An exposed strand edge flanked by helices poses a mixed chemical problem: its backbone needs hydrogen-bond partners, while the nonpolar side chains beside it need cover that leaves nearby glutamates solvated or paired. The target, an ABM domain-containing protein from Mycobacteriaceae, presented such a site to a nanobody.

Target sequence: MSTFAVLGALTCVPGVREQVLVLVDAHRTRSLVEPGTVQFEVLVPRHQEDTVYMYEVYADEHAFAAHVNGASLARVTEETAGMITTLVANSVTVIDVTGLAAGPT

Starting nanobody: QVQLVESVGGLVQPGDSLRLSCAASGPTFFIQMMAWFRQVPGKEREFVSHITRDGSTNYADSVEGRFTISRDSAKRTVYLQMNTLAPEDTAAYYCAAAVVNIDSYDNPDLYNSWGQGTLVTVSS

Backbone model:
């Protein structure tokens, strides 16, 4: 029932973020046609030059398992080799605070 | 592609210790967790232990207190120190890597890179 979400942050080698964004956007496009990919957003912070954020939503853990074992992730991992200094990526829970904090029934 | 190579395992006696290593190469910056799984022929792969990028660890109940996972400072090699080995620890041991730190760390389907496996035999 629960969707499966991922929040990621890449730190690029200085000066190559635009090249990384081209590759990550292609990965986004390929991911969105994979069964069970619900959402894939690529974001950049307004005040940092080398960071790329990703927010991804999958229908379930099985869809995410298929994604991480899929061809698109393998491809972008190879294409960005040498362009990334760090990646932090975590599974996350999407909180509906309206439903949680709505007060008494 | 990330490539993972396990050290040679071995044949040991009950009560012995053995240390396995797993060296990662290629685009290793994408690795968020590394893990050890094991498999007895005819059975599914069983989680042993994992370590996250920030150093958090978890262990299967069957090995906790006897096995220790660690890594080198470059975060390219992970180790499994196996103490107080018993016949039930006999298995092929596999190193695995995942690109996301995930709470379902014991699900092998969430690991996208795997070593070839190394046999550990504990005689009875």
């Amino acid at each position: 029932m629960s969707t499966f979400a991922v929040l990621g942050a890449l730190t690029c080698v200085p000066g190559v973020r635009e090249q990384v964004l081209v590759l990550v956007d292609a990965h986004r496009t390929r991911s969105l046609v994979e069964p069970g990919t619900v959402q894939f957003e690529v974001l950049v912070p307004r005040h940092q030059e080398d960071t790329v954020y990703m927010y991804e939503v999958y229908a379930d853990e099985h869809a995410f398992a298929a994604h991480v074992n899929g061809a698109s992730l393998a491809r972008v991992t190879e294409e960005t080799a040498g362009m990334i200094t760090t990646l932090v990526a975590n599974s996350v829970t999407v909180i509906d605070v309206t439903g949680l904090a709505a007060g008494p029934t | 592609q990330v490539q993972l190579v396990e050290s040679v395992g071995g044949l040991v006696q009950p009560g012995d210790s053995l240390r396995l290593s797993c060296a990662a190469s290629g685009p290793t910056f994408f690795i968020q967790m590394m893990a050890w799984f094991r498999q007895v022929p005819g059975k599914e792969r069983e989680f042993v232990s994992h370590i996250t990028r920030d150093g958090s660890t978890n262990y299967a109940d069957s090995v906790e207190g006897r096995f220790t996972i660690s890594r080198d400072s470059a975060k390219r090699t992970v180790y499994l120190q196996m103490n107080t080995l018993a016949p039930e620890d006999t298995a092929a041991y596999y190193c695995a890597a995942a690109v996301v730190n995930i709470d379902s760390y014991d699900n092998p389907d969430l690991y996208n890179s795997w070593g070839q496996g190394t046999l550990v035999t504990v005689s009875s």

All structures and outcomes here were computed, and none was measured. Numbering runs sequentially along each chain and follows no antibody scheme. Every mutation was made in the binder, on the best design so far, called the template.

The first design, F29→S in CDR1, was predicted to stabilize the complex. The phenylalanine had rested against target I84. Serine instead hydrogen-bonded to the I84 backbone, and its own main chain paired with that of target L87. A small polar residue probably let the loop approach the strand edge more closely. This design became the template.

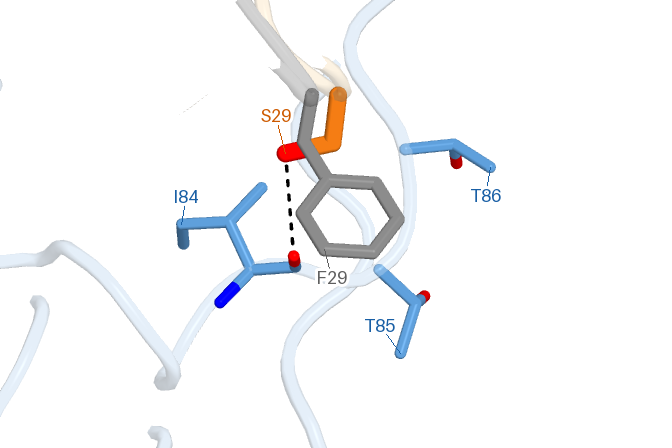
F29→S near target I84, T85 and T86, with the old side chain in gray, the new one in orange and target residues in blue. Dashes in these pictures mark polar contacts in a single prediction; the description keeps to bonds found in a majority of the models.

Combining S29→A and Q32→H in CDR1 with L110→Y in CDR3 was predicted to destabilize the complex greatly. Alanine lost the serine's hydrogen bonds to target I84 and L87, whereas histidine preserved the glutamine's contacts along target L87 to A89, and tyrosine added a hydrogen bond to target E61. Some CDR3 packing also disappeared. The loss at position 29 may have mattered, but no mutation was tested alone.

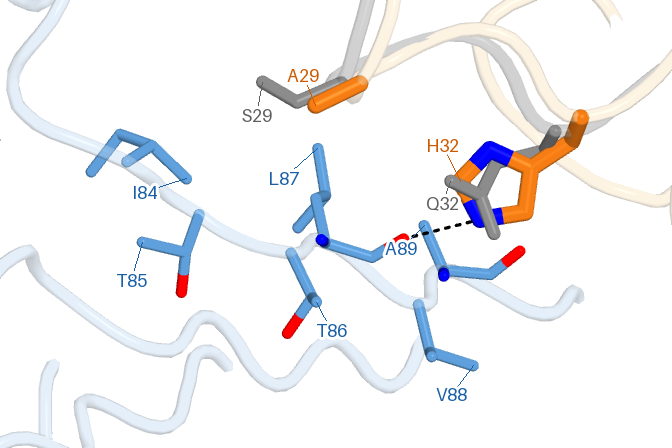
Q32→H and S29→A along target I84 to A89.

I102→P in CDR3 was predicted to destabilize the complex severely. Isoleucine had lain against target F4 and S91, which proline only grazed. Proline also restricts the backbone, and new hydrogen bonds from binder D103 to target S91 apparently could not compensate.

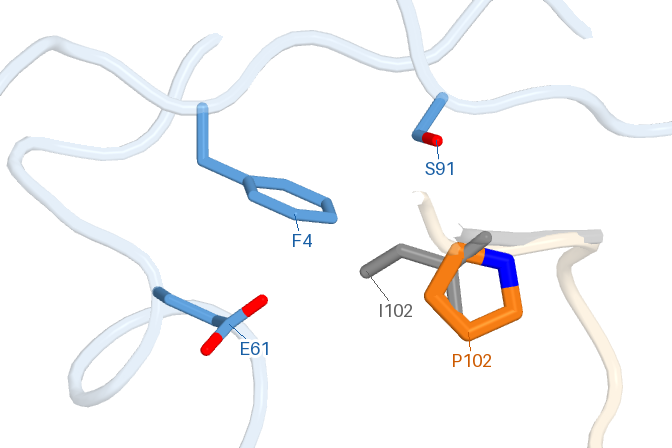
I102→P near target F4, E61 and S91.

A design with P27→M and S29→F in CDR1 and D109→I in CDR3 was predicted to destabilize the complex. Methionine extended the proline's contact with target T77 to E78 and A81, phenylalanine lay along target I84 to L87, and isoleucine met target H62 and A65. However, position 29 lost its hydrogen bonds, as did the backbone at 109 with target N69. The added packing seemingly did not repay those losses.

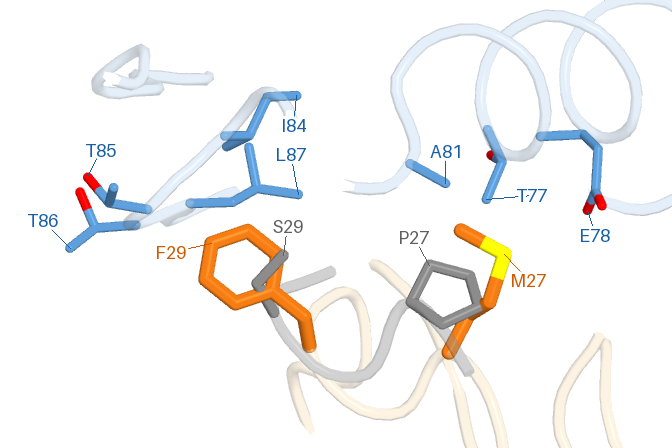
S29→F and P27→M with target T77, E78, A81 and I84 to L87.

With Y111→Q in CDR3, the complex was predicted to be strongly destabilized, and the binder could not be placed reliably. The tyrosine had only brushed target N69, so its interface contacts did not explain the result. It may have supported the loop's own shape.

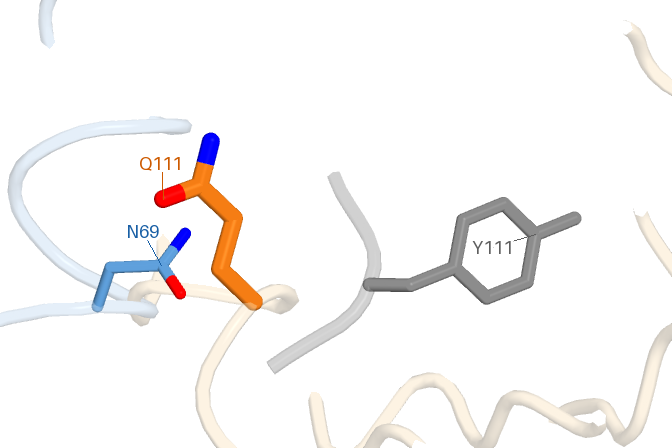
Y111→Q near target N69, with the variant laid onto the earlier design's pose.

P27→K in CDR1 was predicted to destabilize the complex sharply. Lysine kept the proline's contact with target T77, reached A81 and formed a salt bridge with E78, none of which accounted for a loss. Exposed salt bridges often contribute little, and proline's rigidity may have been worth more.

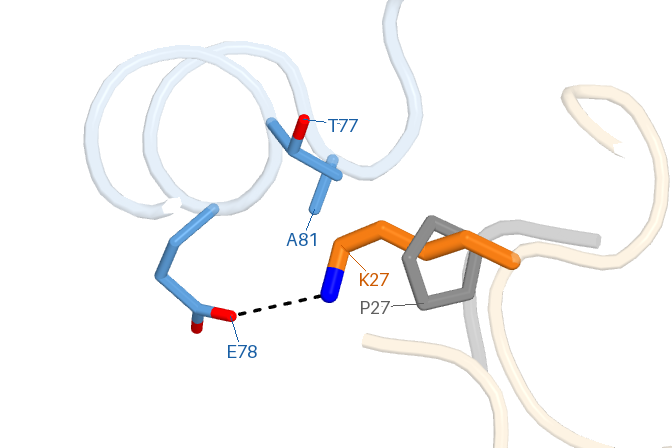
P27→K beside target T77, E78 and A81.

The CDR3 mutation I102→Y was predicted to destabilize the complex. The ring still met target F4 but exchanged S91 for F64, while binder F30 lost contact with target T77. The bulkier side chain may have disturbed the seating of the binder.

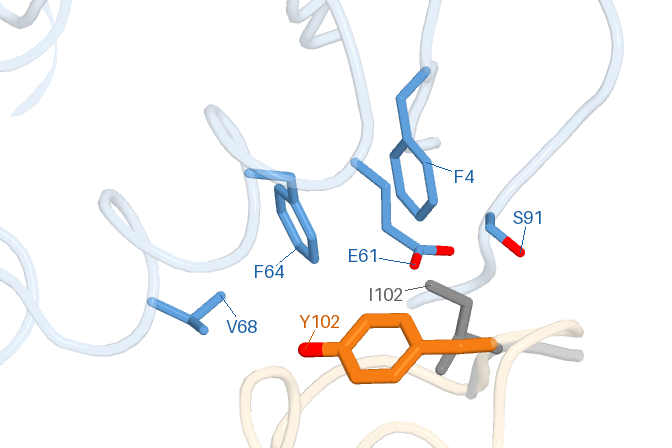
I102→Y among target F4, E61, F64, V68 and S91.

At the same position, I102→V was predicted to stabilize the complex. Valine kept the contact with target F4 and gave up S91, so contacts alone did not explain the gain. Taken with proline and tyrosine, it suggested a preference for a compact, branched side chain on an ordinary backbone. V102 joined S29 in the template.

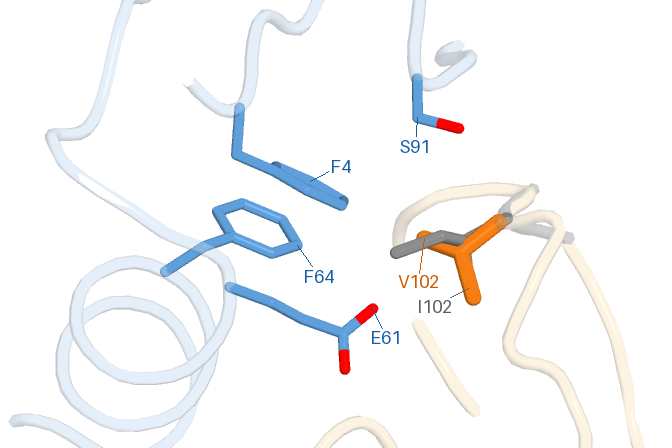
I102→V near target F4, E61, F64 and S91.

Together, V100→I, N101→A and S104→L in CDR3 were predicted to stabilize the complex. The binder shifted, and position 100 moved from target V6, F64, A89 and N90 onto L73 and L87. Position 101 gave up its hydrogen bond to target N90, and its backbone pairing slid from target A89 and S91 to L87 and A89. Leucine at 104 traded the serine's hydrogen bond to target E61 for packing against F4 and S91.

In CDR1, binder F30 gained contact with target E78 and A81, while P27 left target T77 and S29 lost its hydrogen bonds. The new strand register and nonpolar cover plausibly worked together, with no single mutation shown to be responsible. All three were carried into the template.

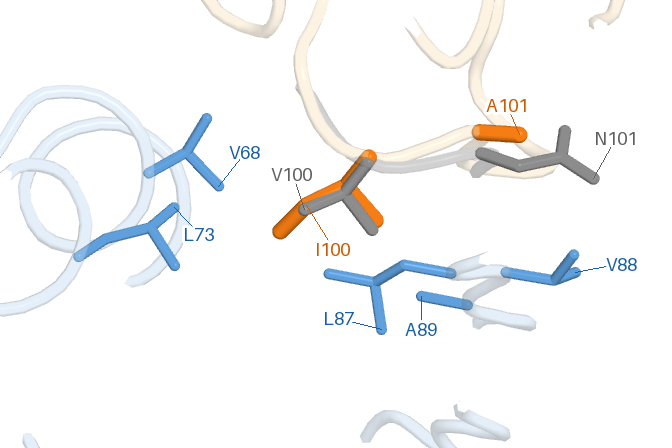
V100→I and N101→A near target L73, L87, V88 and A89, with the old binder laid onto the new pose.

R53→I in CDR2 left the predicted stability about the same. Arginine had hydrogen-bonded to the backbone of target T85, which isoleucine merely skimmed. Binder Q32 picked up a bond to that backbone, perhaps offsetting the loss. The template kept R53.

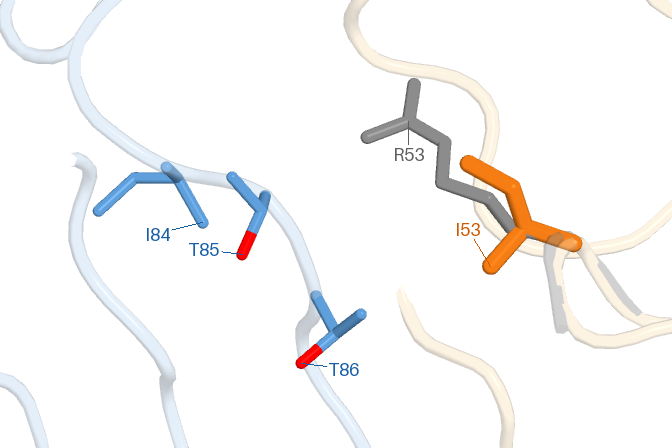
R53→I beside target I84, T85 and T86.

A design spanning the three loops, with Q32→E, R53→T and L104→H, was predicted to destabilize the complex greatly. Glutamate retained the glutamine's contacts with target T86 and L87, threonine lost the bond to target T85, and histidine stayed against target F4 while hydrogen-bonding to E61 and S91. Since isoleucine had been tolerated at 53, likelier causes were a charge against the strand edge or a more polar group on F4, though these were not separated.

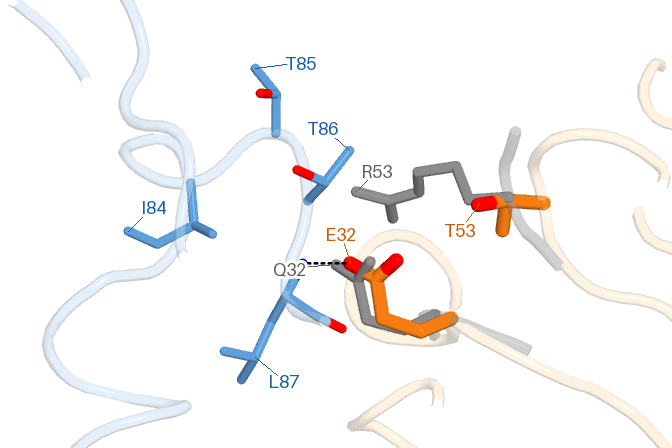
Q32→E and R53→T along target I84 to L87.

A101→N, L104→S and D109→Y, all in CDR3, were predicted to destabilize the complex strongly. The pose shifted and earlier contacts returned: asparagine paired with target A89 and S91, and serine bonded to target E61 in place of the leucine's packing on F4. Tyrosine kept the backbone bond to target N69. The older register may have suited binder I100 poorly, although a cost from the tyrosine could not be excluded.

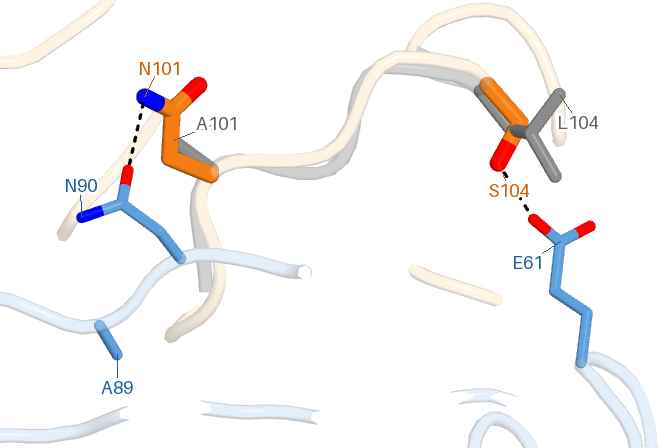
A101→N and L104→S near target E61, A89 and N90, with the old binder laid onto the new pose.

The CDR3 mutations D103→R, N107→L and D109→F were together predicted to destabilize the complex severely, leaving no dependable pose. In the template, D103 had paired with the backbone of target A89 and hydrogen-bonded to S91, N107 had bonded to target E61, and the D109 backbone to target N69. Larger replacements probably disrupted this polar network, but their individual shares were unknown.

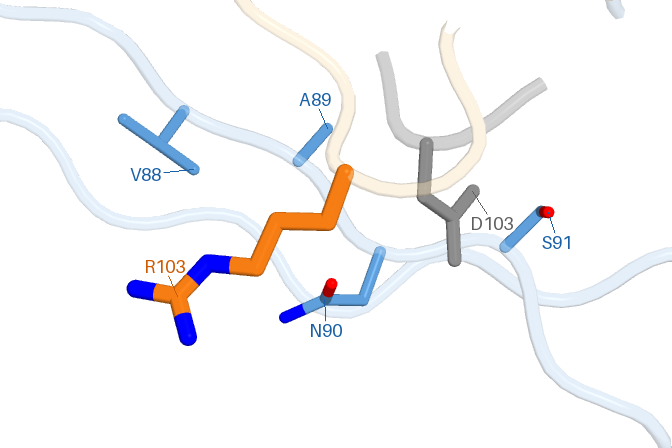
D103→R beside target V88 to S91.

On its own, L110→R in CDR3 was predicted to destabilize the complex greatly, and the binder's placement became uncertain. Leucine had nestled against target F64, A65 and V68. That nonpolar helix face likely offered nothing to repay stripping water from a charged side chain.

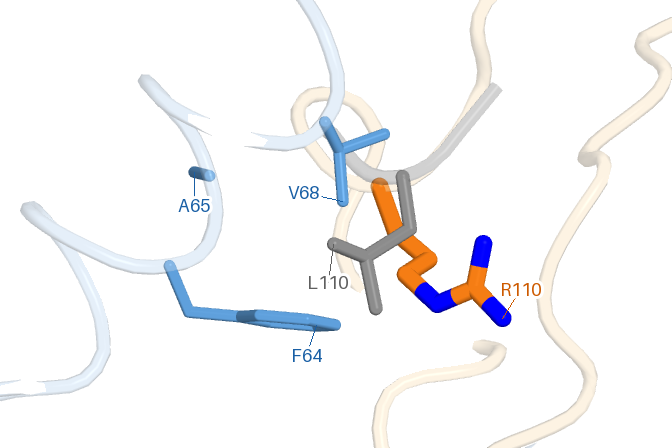
L110→R against target F64, A65 and V68.

Reverting I100→V in CDR3 was predicted to leave stability essentially unchanged. Valine held on to target L87 but no longer reached L73, suggesting that the extra methyl group was dispensable once A101 and L104 were present. The template retained I100.

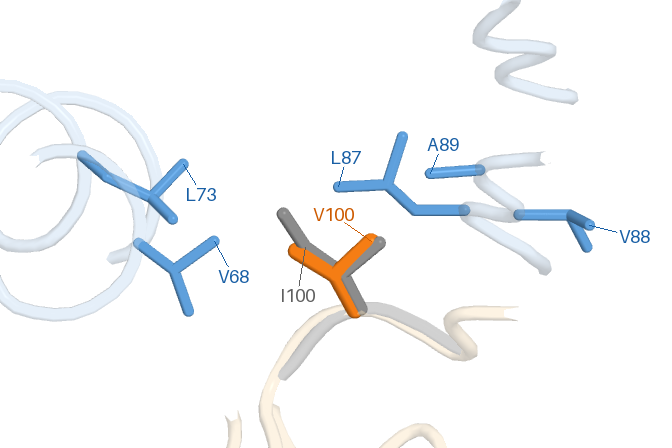
I100→V among target V68, L73 and L87 to A89.

F30→Y in CDR1 was predicted neither to stabilize nor to destabilize the complex appreciably. Both rings lay against target T77, E78 and A81, and the added hydroxyl found no hydrogen-bond partner on the target. F30 stayed.

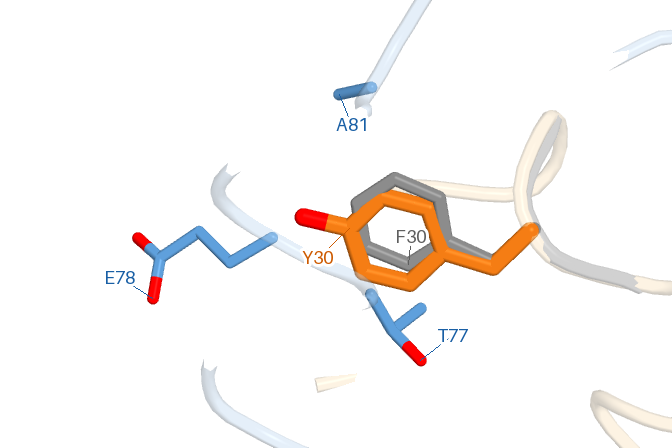
F30→Y against target T77, E78 and A81.

R53→L in CDR2 made little difference to predicted stability and was not kept. Leucine lost the backbone bond to target T85 and scarcely reached that residue, while binder I100 gained contact with target A89. As with isoleucine, the arginine's bond appeared expendable.

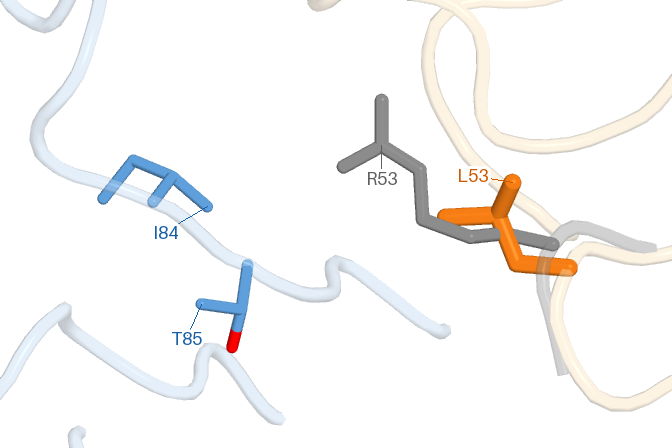
R53→L beside target I84 and T85.

The best design overall carried F29→S, V100→I, N101→A, I102→V and S104→L, and was predicted to form a far more stable complex than the starting nanobody, with a confidently modelled interface.

Final sequence: QVQLVESVGGLVQPGDSLRLSCAASGPTSFIQMMAWFRQVPGKEREFVSHITRDGSTNYADSVEGRFTISRDSAKRTVYLQMNTLAPEDTAAYYCAAAVIAVDLYDNPDLYNSWGQGTLVTVSS

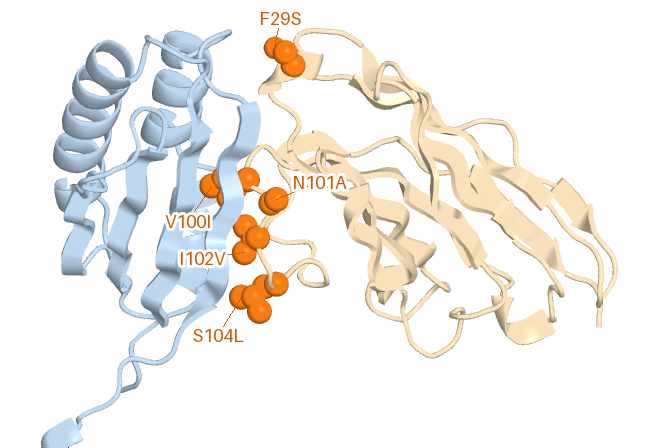
The whole final complex, with the target in pale blue, the binder in pale orange and side chains that differ from the start as orange spheres.

The predictions favored a binder whose CDR3 backbone paired with target L87 and A89 through A101 and D103, surrounded by aliphatic side chains: isoleucine or valine at 100 on target L87, valine at 102 on F64, leucine at 104 on F4, and leucine at 110 on F64, A65 and V68. An aromatic ring at binder position 30 covered the target helix around T77, while binder Q32, D103, N107 and N112 supplied hydrogen bonds. Serine at 29 helped in the earlier pose, and position 53 tolerated aliphatic replacements.

They disfavored proline or a large ring at binder position 102, arginine at 110, lysine at 27 and glutamine in place of Y111, as well as joint replacement of D103, N107 and D109 with bulkier residues. Extra contacts alone were a poor guide to predicted stability.